Ranking nanobody variants against a MIP18 family-like protein

The target is a MIP18 family-like domain-containing protein: MVSETAVYEVLKGCYDPEIPINVVDLGLVYGVAVDGDAVIIDLTLTSVGCPLAGEVVAQVREAAKSLEGVSEATVNLVWSPPWMPNMASEEGKQMLSMMGVPI

The starting nanobody, numbered sequentially like the target, is: EVQLVESGGGLVQPGRSLTLSCAASGFPYPIPHEGWYRQAPGKQRELVAAISDDGTRYADSVKGRFTISRDNAKNSIYLQMNSLRPEDTALYYCAAVEGKYGRGDLYWGQGTQVTVSS

The two are predicted to dock like this:
């Protein structure tokens, strides 16, 4: 049985195309649920209307499916609450600060 | 292996100067973002200064007193700290973000202690 921790770890290999920080540290993963061999991920993006949204969704879905014991991964794009830089992890906030992104 | 090594910390009196150095090794070139952070006891780590090809940035509390510089030939960055104050007392960390090839990984050195006390 796959753990939520394992899902978050593999998602650290998935990156936002506009801000090159992984989706977990950037705070884009609003939730992960594991139901048997199925994984459900609530994902947001840094802006509505991102032309690369489908590519990020596919990247996240395939990363979750790569885990042993996962047969199905569903990624829900959610827009509420809107993403803000202060949602980033402490490490994500440090990267944003170094890159000059206001928190 | 990626490594950041700080040096130059110490105990100094208020009003004096120190220069911190940080040598980077094992990074794929170039390192797009580098900087100095500090952490005082019981406080969160905070950005002090950052440097990239686009320029330099400083925390408001150190503007005019601290200067970051970079020597790409030596893979090193420096922090010139002038007019030191007791509130500058902290563990100072060199940091680098390697993200040119789609990874935004943050790397830290071990830290060098700066203590400003009379």
């Amino acid at each position: 049985m796959v753990s939520e921790t394992a899902v978050y770890e593999v998602l650290k290999g998935c990156y936002d195309p506009e801000i090159p920080i992984n989706v977990v540290d950037l705070g884009l993963v609003y939730g992960v649920a594991v139901d048997g061999d199925a994984v459900i991920i609530d994902l947001t993006l840094t802006s509505v209307g991102c032309p690369l949204a489908g590519e990020v969704v596919a990247q996240v879905r395939e990363a979750a499916k790569s885990l042993e014991g996962v047969s199905e991964a569903t990624v829900n794009l959610v827009w509420s609450p809107p993403w803000m830089p202060n949602m980033a992890s402490e490490e994500g906030k440090q990267m944003l600060s170094m890159m000059g992104v206001p928190i | 292996e990626v490594q950041l090594v700080e040096s130059g910390g110490g105990l100094v009196q208020p009003g004096r100067s120190l220069t911190l150095s940080c040598a980077a090794s094992g990074f794929p070139y170039p390192i797009p973002h580098e900087g100095w952070y500090r952490q005082a006891p019981g406080k969160q780590r905070e950005l002090v200064a950052a440097i990239s090809d686009d320029g330099t940035r400083y925390a408001d509390s150190v503007k005019g007193r601290f200067t970051i510089s970079r020597d790409n030939a030596k893979n090193s960055i420096y922090l010139q700290m002038n007019s030191l104050r007791p509130e500058d007392t902290a563990l100072y960390y060199c940091a680098a973000v390697e993200g040119k090839y789609g990874r935004g990984d943050l790397y830290w050195g071990q830290g060098t202690q700066v203590t400003v006390s009379s």

All structures and binding effects here are computed predictions, untested by experiment.

What happens when the binder receives H33I/L106K? The mutant ranks worse than the start and cannot be placed reliably. In CDR1, H33 lies against target M98 and M99, while L106 in CDR3 meets target E91, Q94 and M95. Either replacement could disturb this methionine-rich contact.

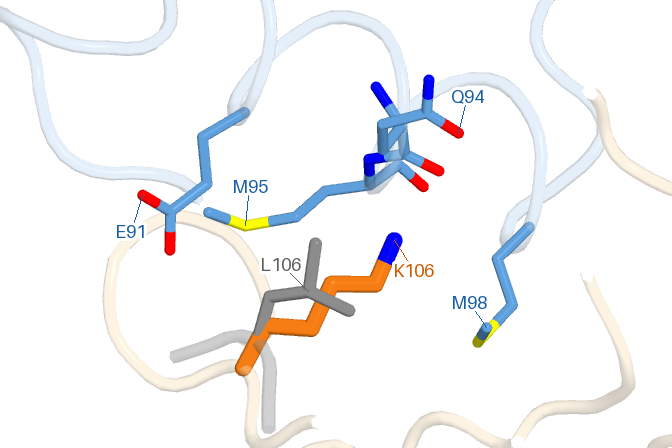
L106K overlaid on the earlier pose, with the old side chain gray, the new orange, and target E91, Q94 and M95 blue. Dashes in these pictures mark polar contacts in a single prediction; a bond that most other predictions lack is treated as absent in the text.

How does G102E/L106E fare? It also ranks worse, with an uncertain binding mode. Binder G102 in CDR3 only grazes target Y15, but a glutamate replacing L106 would sit near target E91, where like charges may repel.

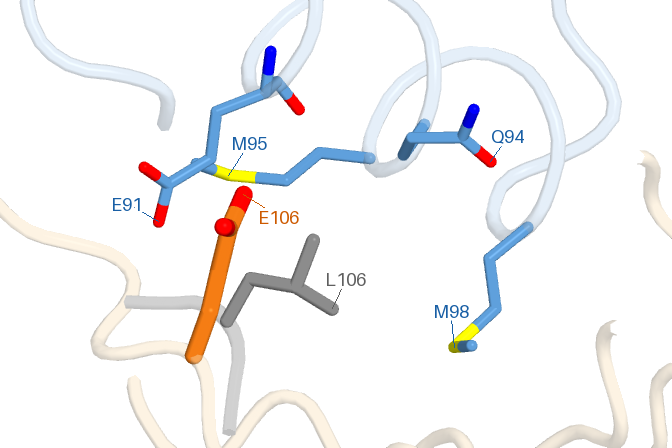
L106E overlaid on the earlier pose, beside target E91, Q94 and M95.

What about G104F/D105S, both in CDR3? Predicted affinity rises, and this becomes the current lead. Binder F104 keeps glycine's backbone hydrogen bond to target P20 and adds nonpolar contact with target P20 and M99. S105 gives up aspartate's faint touch on target Y15. The added packing may help, though neither replacement is tested alone.

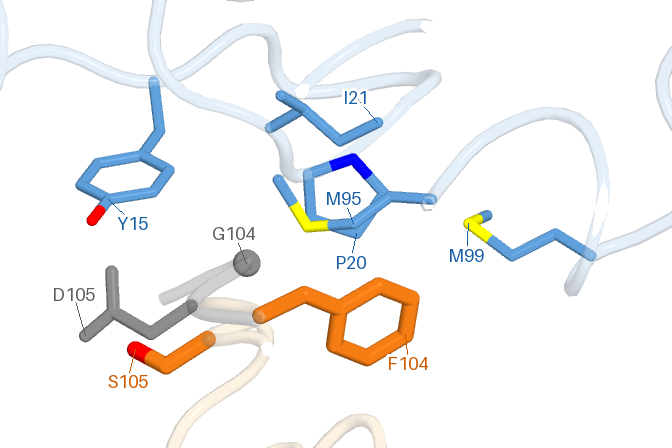
G104F/D105S near target Y15, P20 and M99.

Where does G102W/F104V land? It ranks far below the current lead. A glycine that skims target P20 becomes bulky, while the ring against target P20 and M99 gives way to a short, branched side chain. With no dependable complex, either could be responsible.

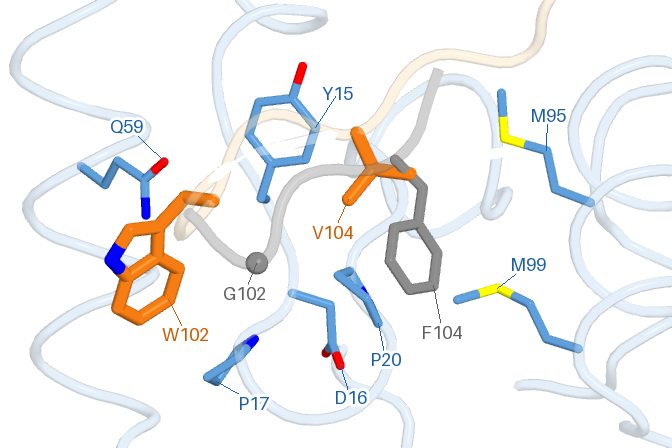
G102W/F104V near target Y15, P20 and M99.

What does G102L/R103G do? Predicted affinity falls, and the binder's placement is unclear. Leucine adds bulk near target P20, and glycine removes the CDR3 arginine resting on target Y15. Arginine often stacks well on aromatic rings, so that loss may matter.

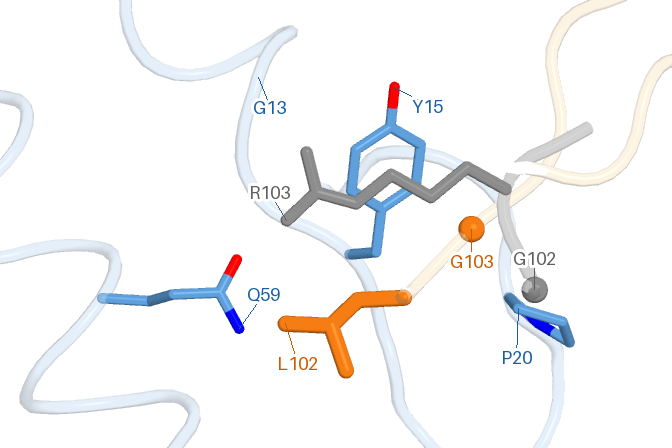
G102L/R103G near target G13, Y15 and P20.

And G35I/F104R? By the model, this mutant is far less likely to bind, and it has no clear pose. Binder G35 in CDR1 just reaches target M98, so isoleucine may crowd it, while arginine would bring charge to the nonpolar pair of target P20 and M99.

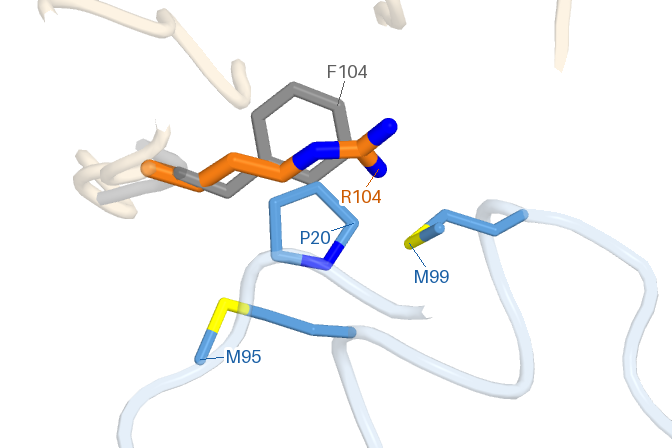
F104R overlaid on the earlier pose, beside target P20, M95 and M99.

How does E34A/F104N compare? It ranks worse, without a trustworthy structure. Binder E34 in CDR1 has only marginal contact with target M98. Polar asparagine is plausibly a poorer partner than phenylalanine for target P20 and M99.

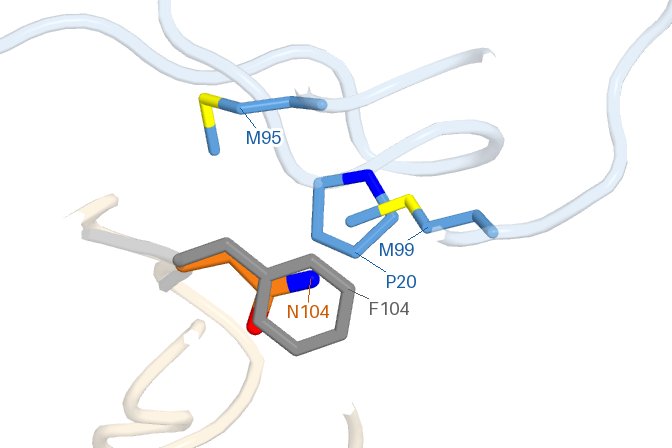
F104N near target P20, M95 and M99.

What follows from V97I/F104L? The mutant ranks better, and both replacements carry forward. In CDR3, I97 retains valine's contacts with target M95 and M98 and, one carbon larger, also reaches M99. Binder L104 preserves phenylalanine's packing partners and backbone bond. Fuller coverage of the methionines may explain the gain.

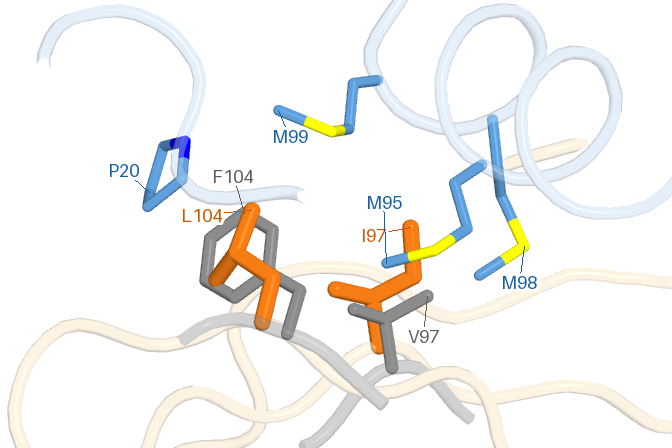
V97I/F104L near target P20, M95, M98 and M99.

Which way does H33W/R57S move the prediction? Predicted affinity falls sharply, and no convincing complex emerges. In the current lead, CDR2 residue R57 hydrogen-bonds to the target backbone at S97 and M98 and touches G100. Serine is probably too short for this, and tryptophan may not fit where binder H33 meets target M99.

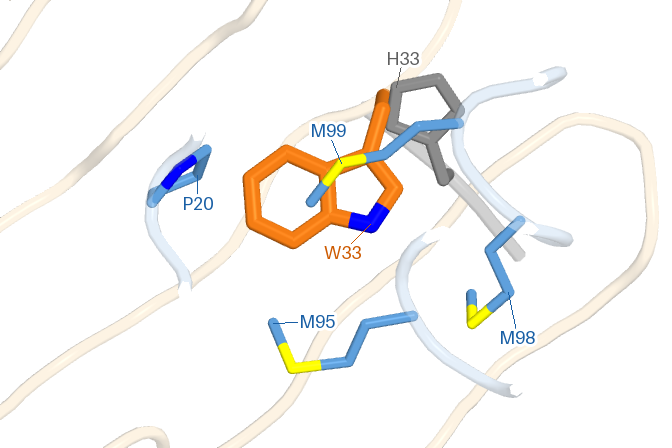
H33W near target M95, M98 and M99.

What if the binder takes I97A/L106I? It ranks far worse, with its position unresolved. Alanine likely cannot span the target methionines that I97 covers, and isoleucine branches closer to the backbone than L106, perhaps spoiling the fit against target M95.

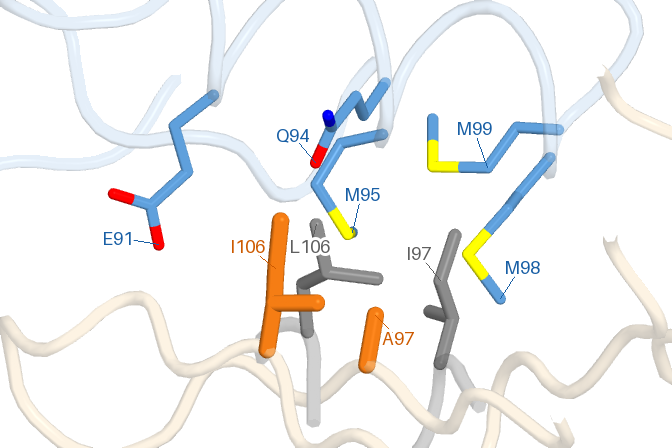
I97A/L106I near target M95, M98 and M99.

How about L104V/L106V? The model finds binding much less likely and settles on no reliable arrangement. Binder L104 contacts target P20 and M99, and L106 contacts target M95. Valine is also nonpolar, which suggests that reach and shape matter at one or both positions.

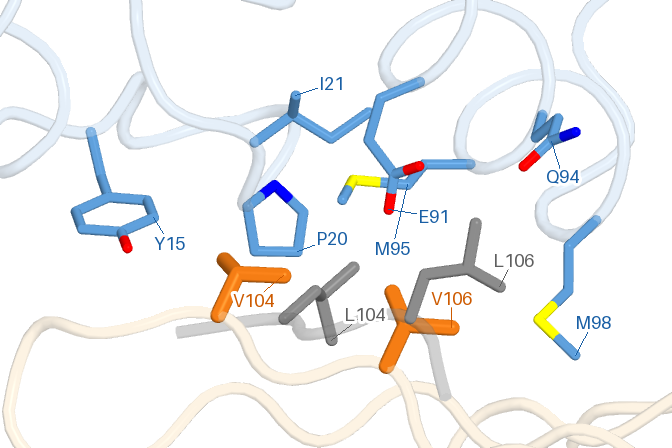
L104V/L106V near target P20, E91 and M95.

What comes of E34Y/L104I? Predicted affinity drops steeply, and the pose is doubtful. Tyrosine puts a large ring where binder E34 hardly meets target M98. Isoleucine's early branch might strain the binder's backbone bond to target P20, but the effects cannot be separated.

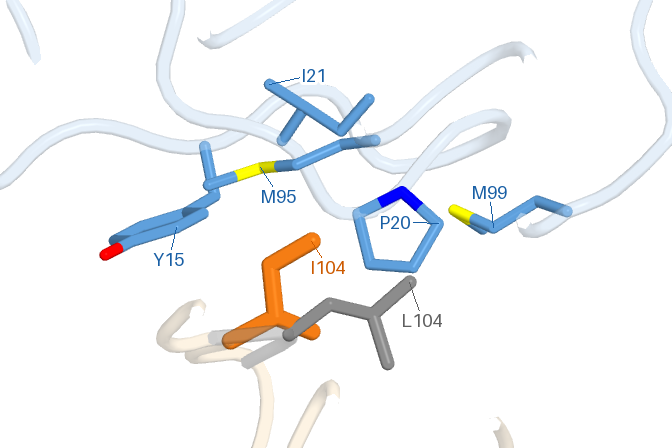
L104I near target P20, M95 and M99.

Where does A50V/L104G rank? It ranks better and becomes the current lead. In CDR2, V50 offers target M98 more nonpolar surface than alanine does. Binder G104 gives up packing against target P20 and M99 but keeps the backbone bond, and binder R57 loses contact with target G100. A side chain at 104 thus appears dispensable here.

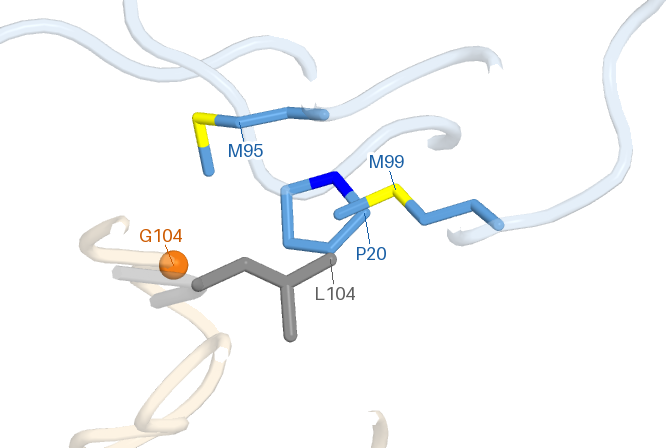
L104G near target P20, M95 and M99.

What is the effect of V50Y/R57Q? Modelled binding becomes far less likely, with no credible placement. Tyrosine may overfill the space beside target M98, and glutamine may miss the hydrogen bonds that binder R57 makes to the target backbone at S97 and M98.

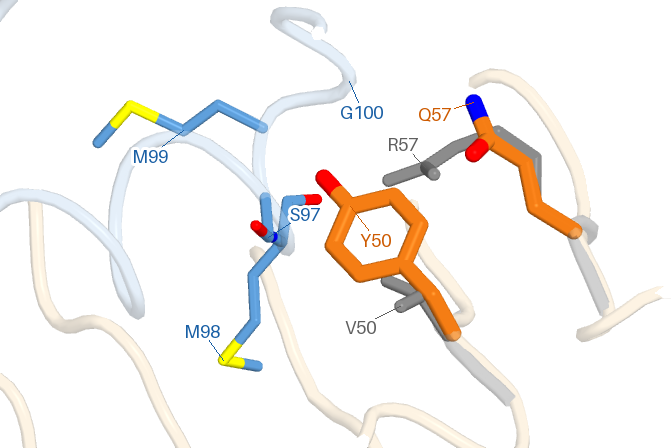
V50Y/R57Q overlaid on the earlier pose, beside target S97, M98 and G100.

How does the CDR3 pair A96L/G104W do? It ranks far worse. Binder W104 keeps the backbone bond and adds contact with target P20 and M99, while L96, like alanine, only brushes target M98. Neighboring binder A95 loses its contact with that methionine. These contacts do not readily explain so large a drop.

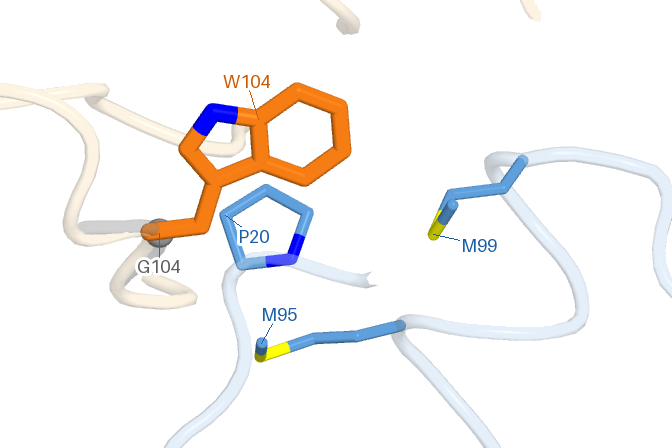
G104W near target P20, M95 and M99.

What does G99D do on its own? Predicted affinity rises, and the replacement is kept. This CDR3 glycine has no consistent contact with the target, and aspartate merely grazes target P20. The gain belongs to this replacement, but the contacts leave its cause open.

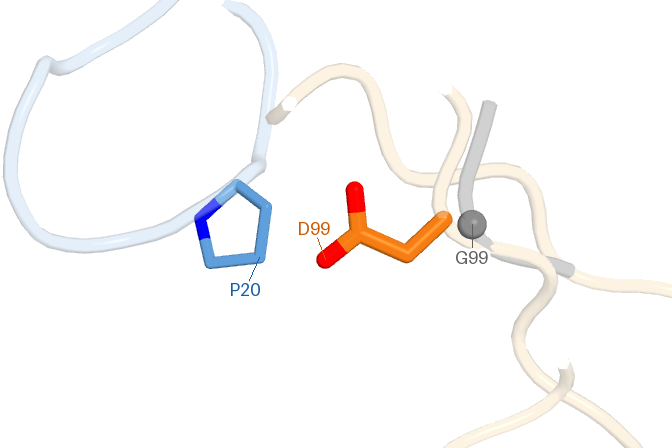
G99D near target P20.

And E34F/L106K? The mutant ranks far below the current lead, and its binding mode is uncertain. Phenylalanine adds bulk near target M98, while lysine replaces a leucine lying against target E91 and M95. Any attraction to that glutamate seems insufficient to offset the pair's costs.

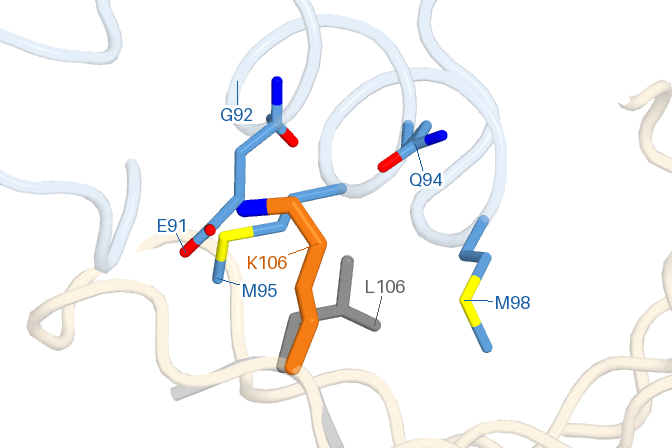
L106K overlaid on the earlier pose, beside target E91, Q94 and M95.

What happens with V50I/I97V? Predicted affinity falls a long way. Binder I50 still meets target M98, but V97 no longer reaches target M99. Binder Y37, L47 and L106 lose packing against target Q94, S97 and E91, respectively. In exchange, binder H33 gains packing and a hydrogen bond with target M98, and binder D99 settles against target P20. The whole interface may have shifted unfavorably.

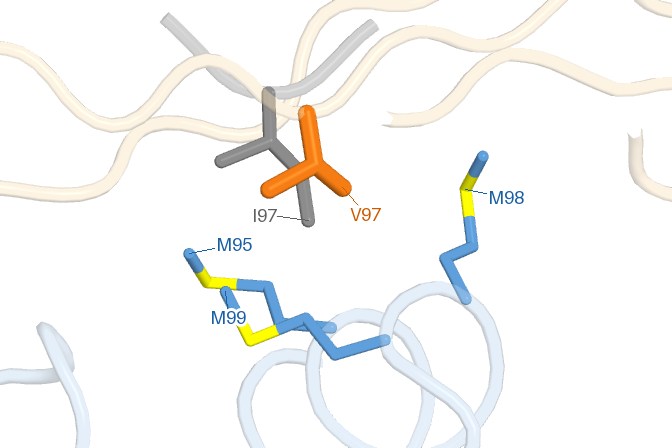
I97V near target M95, M98 and M99.

The best design overall carries A50V/V97I/G99D/D105S, with glycine back at 104. It ranks far better than the start and has a confidently predicted interface. Its sequence is: EVQLVESGGGLVQPGRSLTLSCAASGFPYPIPHEGWYRQAPGKQRELVAVISDDGTRYADSVKGRFTISRDNAKNSIYLQMNSLRPEDTALYYCAAIEDKYGRGSLYWGQGTQVTVSS

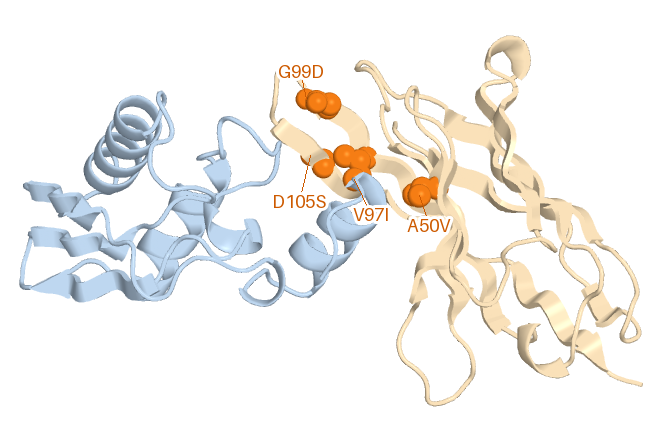
The final complex, with the target pale blue, the binder pale orange and side chains that differ from the start as orange spheres.

What, then, does this target want? The predictions favor closely sized nonpolar side chains against its helical M95, M98 and M99: valine at binder position 50, isoleucine at 97 and leucine at 106, supported by H33 and A95. Around them, framework Y37 and W108 meet target Q94, and framework L47 meets target S97. Binder R57 hydrogen-bonds to the target backbone at S97, while binder R103 does so at G13 and lies against target Y15. Binder position 104 supplies a backbone bond to target P20, with glycine, leucine and phenylalanine all appearing in leads, and aspartate is favored over glycine at binder position 99.

The predictions disfavor mutants with charged or early-branching side chains at binder positions 104 and 106, asparagine or tryptophan at 104, smaller residues at 97, large rings at 33, 34 or 50, or the loss of either interface arginine. Because nearly all replacements come in pairs, these preferences remain inferences about individual positions.